Engineer: A glutamate on one helix of our target, an ArsR family transcriptional regulator, sits ringed by nanobody side chains.
The target sequence: MESDRTLSALGNDYNPDILRAADEPHSAQEFSEMLDIPIATCYRRIEELTSAGLLELHDRVLSDEHRRTNVYRREVDEILIRFDGQECNIQITERPEVKNKLDDVWRQIARD
The starting nanobody: EVQLVESGGGLVQAGGSLRLSCVASGITISDHQMAWYRQPPGNERDWVATIVDDETFYADSVKGRFTVSRDNAKNTLYLQMNSLEPEDTATYYCWDLLHKIWGQGTLVTVSS

The predicted pose of the binder on its target:
């Protein structure tokens, strides 16, 4: 079930492009503009990728006039797809915690 | 314990309407990105609609017929389904993107 969800997500239009662009956190609107994808499609793909464990809600940031906007980041570094007969096994290597990556500057005591 | 509990499913004739509820406990869902998904018999789980802040987005197959809404005072997500078609037959799940949790699902059967 989860393996099928991951394969299906990787095979859908735009999802590989979103995963590549999500090396840094971006909003759905930013993905739409960067990748020339309709905003409703971006939300659909974000839902697919997040439910498959490939994308994460990274933060909620304030825009002008105090509107909150979600930003999403790729959750994985590596996806290993292994076929064994008619079975498919997927192993995901998650990225280091984003807080640690954002905090390796001077704002807090380093914890890496 | 954090839970999402869907209800309101049942048997309805084509052209009819149903309103699904998803009650959250252990979390507050105001401002969360929430979604409805559905799983037709023998098929994969498909995205139906997303609500984020005060914006809503819908799959093409349900646009104009389904409306997602949220009542923050009741900590409840709703899906109003109108003009139901047999193709809408599925188990409907709510999803909270922030906590990455699914509800248990509620079955909707649309008969001709």
């Amino acid at each position: 079930m989860e393996s099928d969800r991951t394969l299906s997500a990787l095979g859908n239009d735009y999802n590989p492009d979103i995963l590549r662009a999500a090396d840094e956190p971006h909003s759905a609107q930013e993905f739409s503009e960067m990748l020339d994808i309709p905003i409703a499609t971006c939300y659909r793909r974000i839902e697919e990728l997040t439910s498959a464990g490939l994308l994460e809600l990274h933060d909620r940031v304030l825009s002008d006039e105090h509107r909150r906007t979600n930003v999403y980041r790729r959750e994985v570094d590596e996806i290993l797809i292994r076929f064994d007969g008619q079975e498919c096994n997927i192993q995901i290597t998650e990225r280091p915690e984003v807080k640690n990556k954002l905090d390796d500057v001077w704002r807090q005591i380093a914890r890496d | 314990e954090v839970q999402l509990v869907e209800s309101g499913g049942g048997l309805v004739q084509a052209g009819g309407s149903l309103r699904l509820s998803c009650v959250a406990s252990g979390i507050t869902i105001s401002d969360h990105q929430m979604a409805w998904y559905r799983q037709p018999p023998g098929n994969e789980r498909d995205w139906v609609a997303t609500i984020v802040d005060d914006e809503t987005f819908y799959a093409d197959s349900v646009k104009g017929r389904f409306t997602v809404s949220r009542d923050n005072a009741k900590n409840t997500l709703y899906l109003q389904m109108n003009s139901l078609e047999p193709e809408d037959t599925a188990t409907y799940y709510c999803w909270d993107l922030l906590h990455k949790i699914w509800g248990q699902g509620t079955l909707v059967t649309v008969s001709s």

Analyst: That is target E47, numbering each chain sequentially rather than by an antibody scheme. It hydrogen-bonds with binder Q33, Y37, T50 and W95. Every structure and binding outcome here is computed, and none is measured.

Engineer: Is V52L, in CDR2, harmful or helpful to the complex?

Analyst: Very harmful, by prediction. V52 rests against target Y43, and with leucine no reliable binding mode emerges. The longer side chain may not fit.

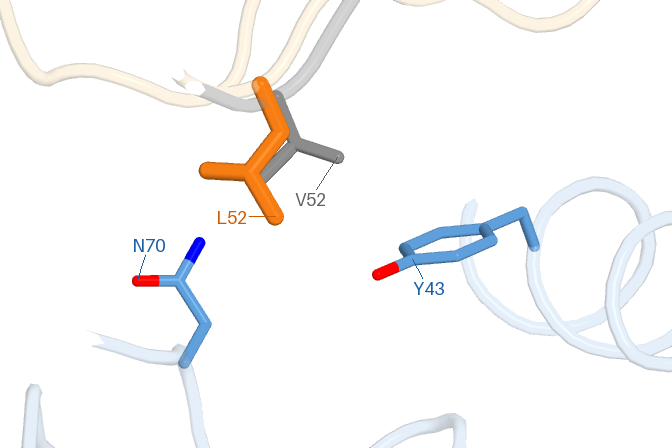
V52L beside target Y43 and N70, with the old side chain gray, the new one orange and target residues blue. These views use one predicted model apiece and draw its polar contacts as dashes; only those that persist from model to model count as bonds in the text.

Engineer: Which binds more tightly, D53Y/W95N or the parent sequence?

Analyst: The parent sequence, in the models. In CDR2, tyrosine trades D53's salt bridge with target R60 for contacts with R67 and R68. In CDR3, asparagine gives up W95's hold on target E47, T50 and S51. The binder shifts, and its Q33 and T50 also lose their bonds to E47. Neither substitution can be blamed separately.

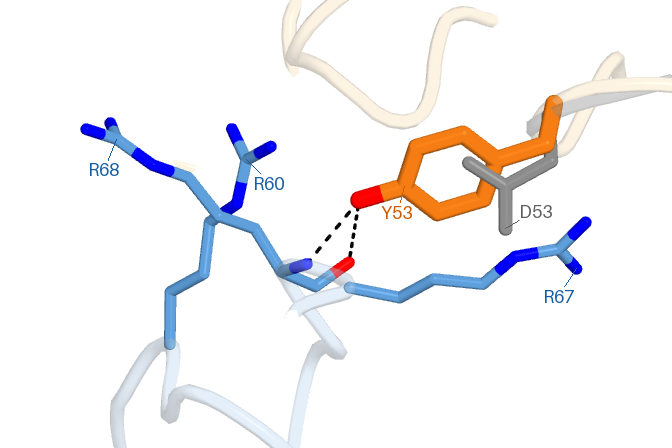
D53Y near target R60, R67 and R68, with the old binder overlaid on the new pose.

Engineer: Which way does affinity move with L98I?

Analyst: Predicted affinity stays put. Both isomers touch target L57 from CDR3, so we keep leucine.

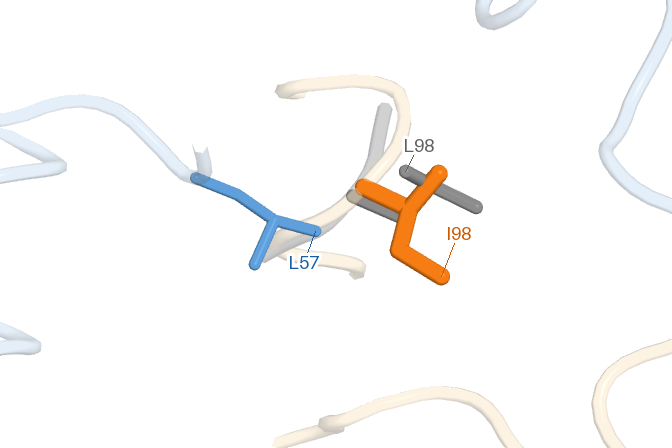
L98I next to target L57.

Engineer: What's the likely effect of L97Y, next door?

Analyst: Likely a large loss in binding. L97 nestles against target T50, L57 and Y72, while the mutant has no dependable placement. The ring probably needs more room.

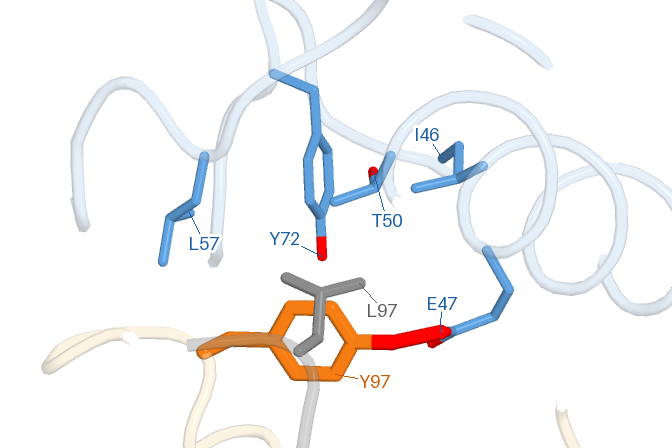
L97Y among target E47, T50, L57 and Y72.

Engineer: Does F57W, in CDR2, lose or gain affinity?

Analyst: It loses predicted affinity. F57 covers target I39, A40 and Y43. Tryptophan keeps only the last two, and binder W95 loses its bond to target E47, suggesting the larger ring fits less well.

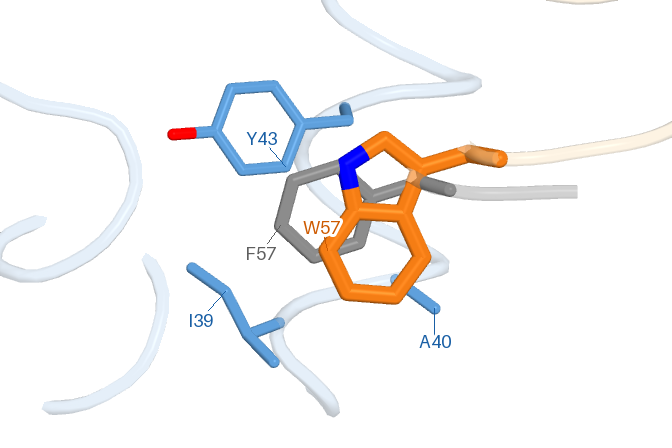
F57W with target I39, A40 and Y43.

Engineer: Is L97W going to bind worse?

Analyst: Yes, far worse in the prediction. Leucine's packing gives way to an uncertain complex, as with tyrosine, again suggesting limited space.

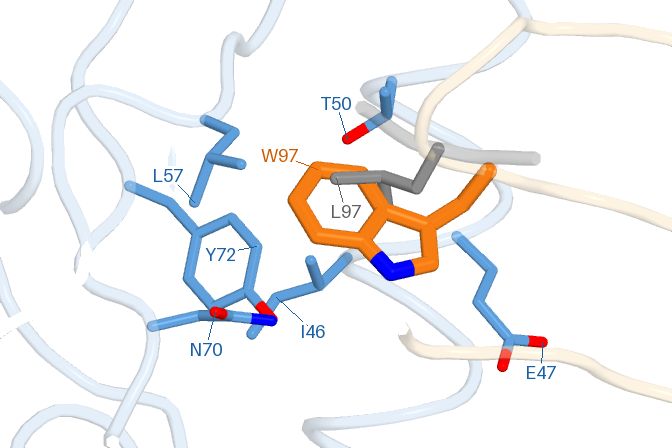
L97W among target T50, L57, N70 and Y72.

Engineer: Does A35K/L97H help or harm?

Analyst: It is predicted to do great harm, leaving no credible pose. A35, in CDR1, only grazes target E47. Lysine could in principle pair with that acid but may be too long, and histidine puts another ring at 97. Either could be responsible.

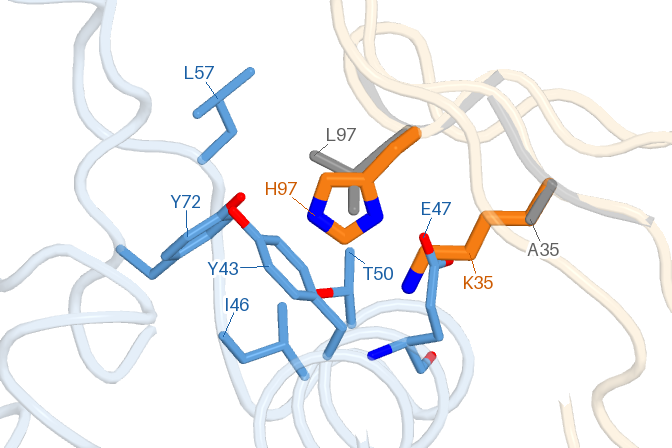
A35K/L97H near target Y43, E47, T50 and L57, with the mutant overlaid on the earlier pose.

Engineer: Compare V52D/L98A with the parent sequence. Which binds more tightly?

Analyst: The parent sequence, by a wide computed margin. The mutant cannot be placed with confidence. It puts a charge where valine meets target Y43 and trims the side chain touching target L57, and the two effects can't be separated.

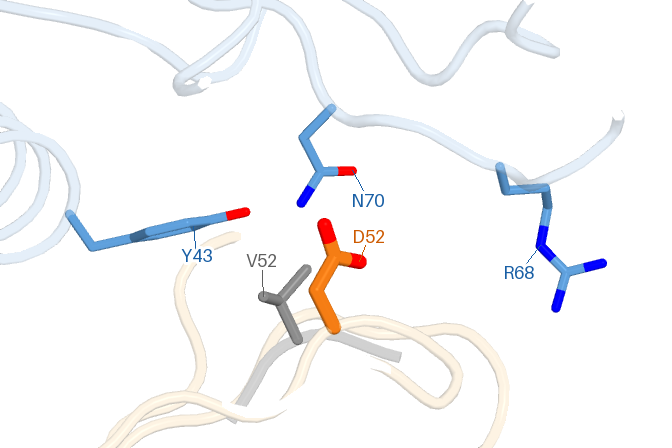
V52D near target Y43, R68 and N70.

Engineer: Where does affinity go with Q33F, in CDR1?

Analyst: Sharply downward in the prediction, with no convincing complex. Q33 lies against target Y43 and Y72 and hydrogen-bonds to E47, N70 and Y72. Phenylalanine cannot make those bonds and presumably leaves polar partners stranded.

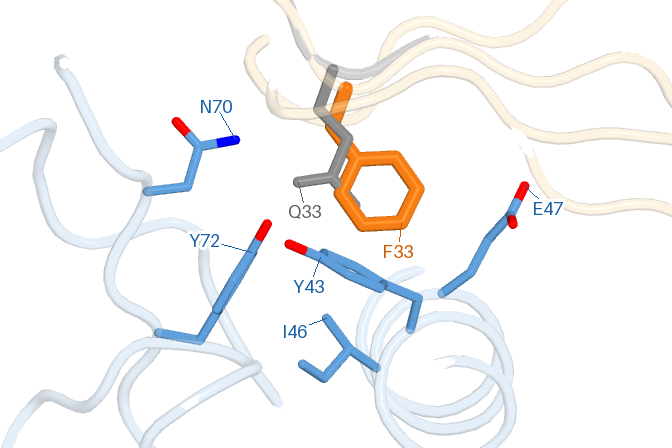
Q33F among target Y43, E47, N70 and Y72.

Engineer: What should we expect from L97I?

Analyst: Likely a gain in binding, and it becomes the parent sequence. Isoleucine keeps target T50 and L57 but leaves Y72. Binder T50 now packs against target E47, while binder F57 slips off I39. These contacts don't clearly explain the gain.

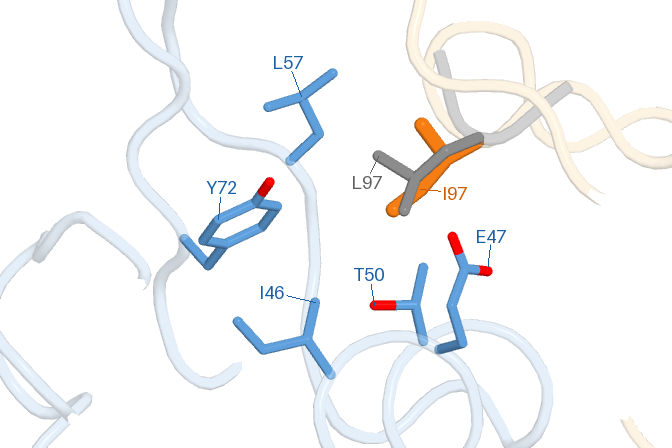
L97I among target E47, T50, L57 and Y72.

Engineer: Does D53F gain or lose affinity?

Analyst: It gains predicted affinity and is carried forward. The salt bridge to target R60 gives way to packing across R60, R68, T69 and N70, which seems worth more, perhaps because arginine offers a ring a broad surface. Binder E55 also pairs with target R67, and binder F57 regains I39.

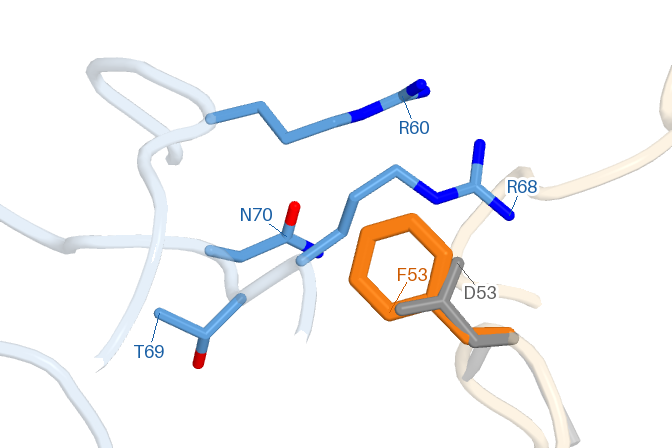
D53F with target R60, R68, T69 and N70, the old binder overlaid on the new pose.

Engineer: Will I97V bind worse?

Analyst: Yes, much worse, as modelled. Valine still touches target T50 and L57, though the E55 bridge to target R67 goes. Being one carbon smaller, it may underfill the space, but the contacts hardly account for such a drop.

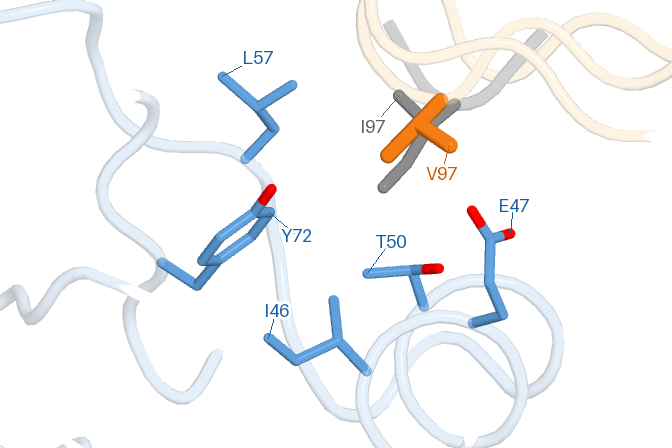
I97V among target E47, T50, L57 and Y72.

Engineer: Is E55V, in CDR2, helpful or harmful?

Analyst: Very harmful in the models. Valine loses the salt bridge to target R67 and finds no lasting partner. Binder F53, F57 and W102 also lose target R60, I39 and S51 respectively, so the damage appears to spread beyond one charge pair.

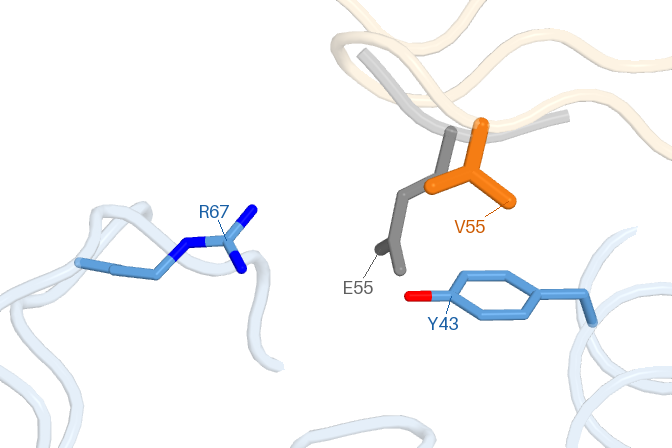
E55V near target Y43 and R67.

Engineer: Which is tighter, L98M or the parent sequence?

Analyst: They look equivalent in the prediction, so leucine stays. Methionine keeps target L57 and exchanges W106 for R60. The E55 bridge disappears here too, so losing it isn't always costly.

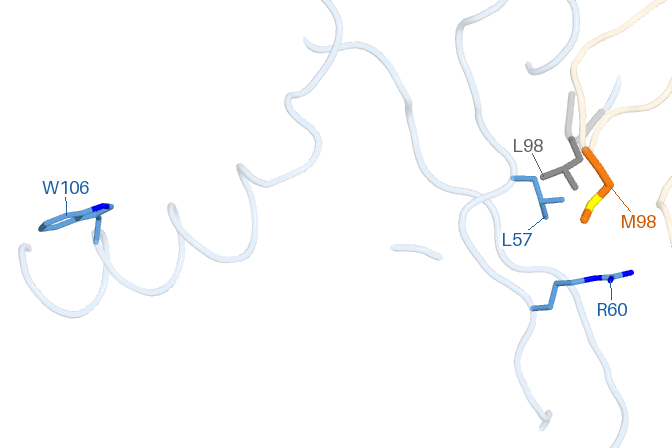
L98M with target L57, R60 and W106.

Engineer: Which direction does W95L take affinity?

Analyst: Downward, by prediction. Tryptophan hydrogen-bonds to target E47 and covers target T50 and S51, whereas leucine merely brushes S51. The broad ring probably supplies coverage that leucine cannot.

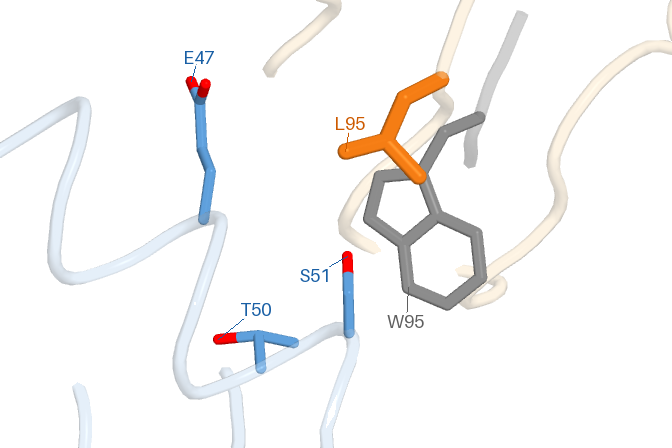
W95L beside target E47, T50 and S51.

Engineer: What is T28V, in CDR1, likely to do?

Analyst: Likely no real change, and threonine stays. It only skims target I109, A110 and D112, and valine makes no consistent contact, as fits a peripheral position. The E55 bridge again drops out.

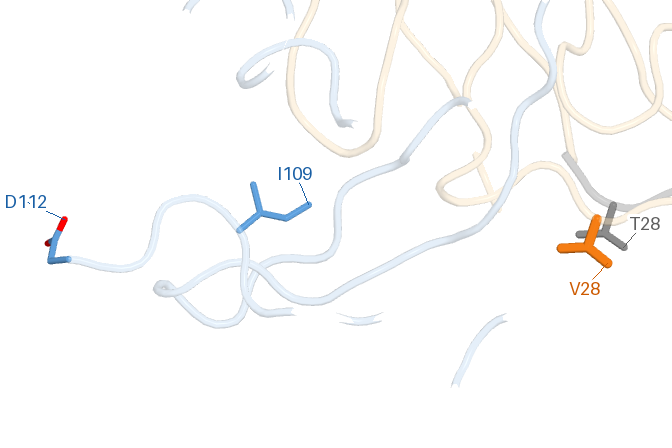
T28V near target I109 and D112.

Engineer: Does A35V/I97L lose or gain affinity?

Analyst: It gains in the prediction and becomes the parent sequence. V35 presses against target E47, which alanine scarcely reached, and the restored L97 touches target E47, T50 and L57. Binder W47 now hydrogen-bonds to E47 and W95 packs against it, though Y37's bond to its backbone is lost. Snugger enclosure of the glutamate may explain the gain, but neither substitution earns the credit alone.

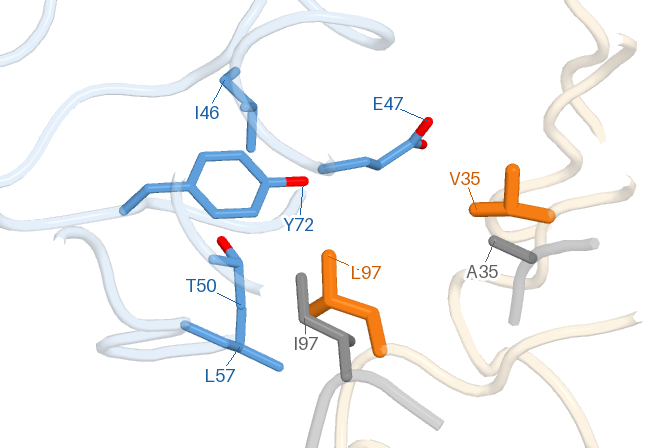
A35V/I97L around target E47, T50, L57 and Y72.

Engineer: Is D31T/T50Y going to bind worse?

Analyst: Yes, the prediction is far worse, with no trustworthy pose. In CDR1, D31 forms a salt bridge with target R68, which threonine cannot. In CDR2, binder T50 hydrogen-bonds to target E47, where tyrosine may be too bulky. Either or both could matter.

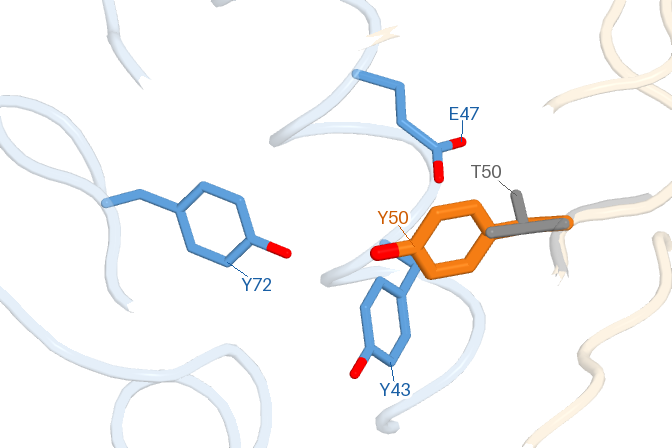
T50Y near target Y43, E47 and Y72, with the mutant overlaid on the earlier pose.

Engineer: Is Y58W harmful or helpful?

Analyst: Neither; it is predicted to be roughly neutral. Both rings at this CDR2 position barely reach target A40, so tyrosine stays.

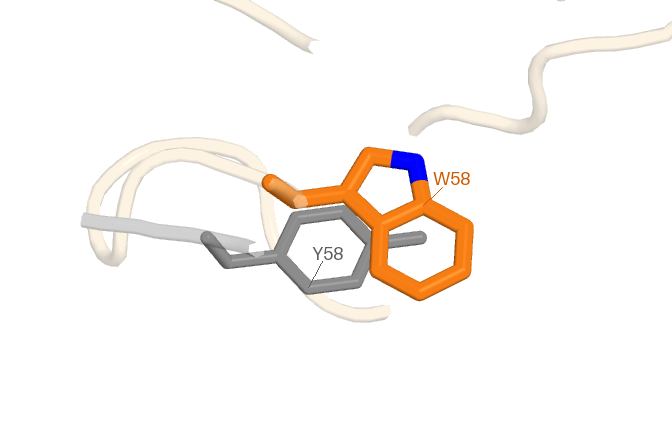
Y58W, with no target residue close enough to be drawn.

Engineer: Which design comes out best overall?

Analyst: The one carrying A35V and D53F, with leucine back at 97. Its modelled interface is confident, and its predicted binding is far better than the start's.
Its sequence: EVQLVESGGGLVQAGGSLRLSCVASGITISDHQMVWYRQPPGNERDWVATIVFDETFYADSVKGRFTVSRDNAKNTLYLQMNSLEPEDTATYYCWDLLHKIWGQGTLVTVSS

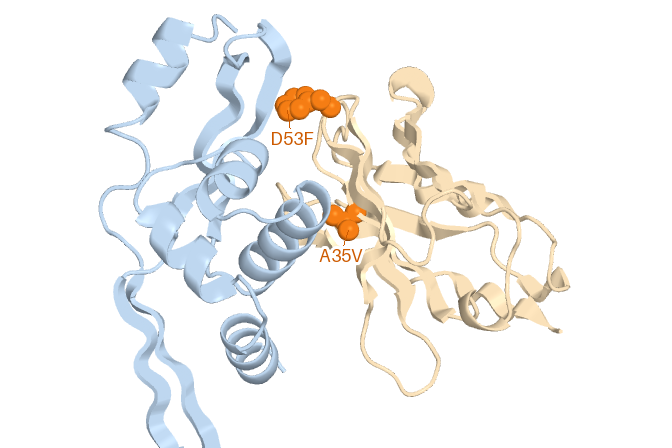
The final complex, target pale blue and binder pale orange, with side chains that differ from the start as orange spheres.

Engineer: So what does this target want from a binder?

Analyst: The predictions favor enclosing target E47 with hydrogen-bonding side chains, binder Q33, W47 and T50, and close packing from V35, W95 and L97. Position 97 suits leucine or isoleucine, depending perhaps on its neighbors. Toward target Y43, they favor compact V52 and phenylalanine at 57. Toward the strands bearing target R60, R67 and R68, they favor phenylalanine at 53 flanked by acidic D31 and E55, although D31 is never changed alone. Position 98 accepts several medium hydrophobic side chains, and 28 and 58 seem to matter little. The predictions argue against rings or valine at 97, extra bulk at 52 or 57, shrinking W95, and replacing Q33 or E55 with a hydrophobic residue.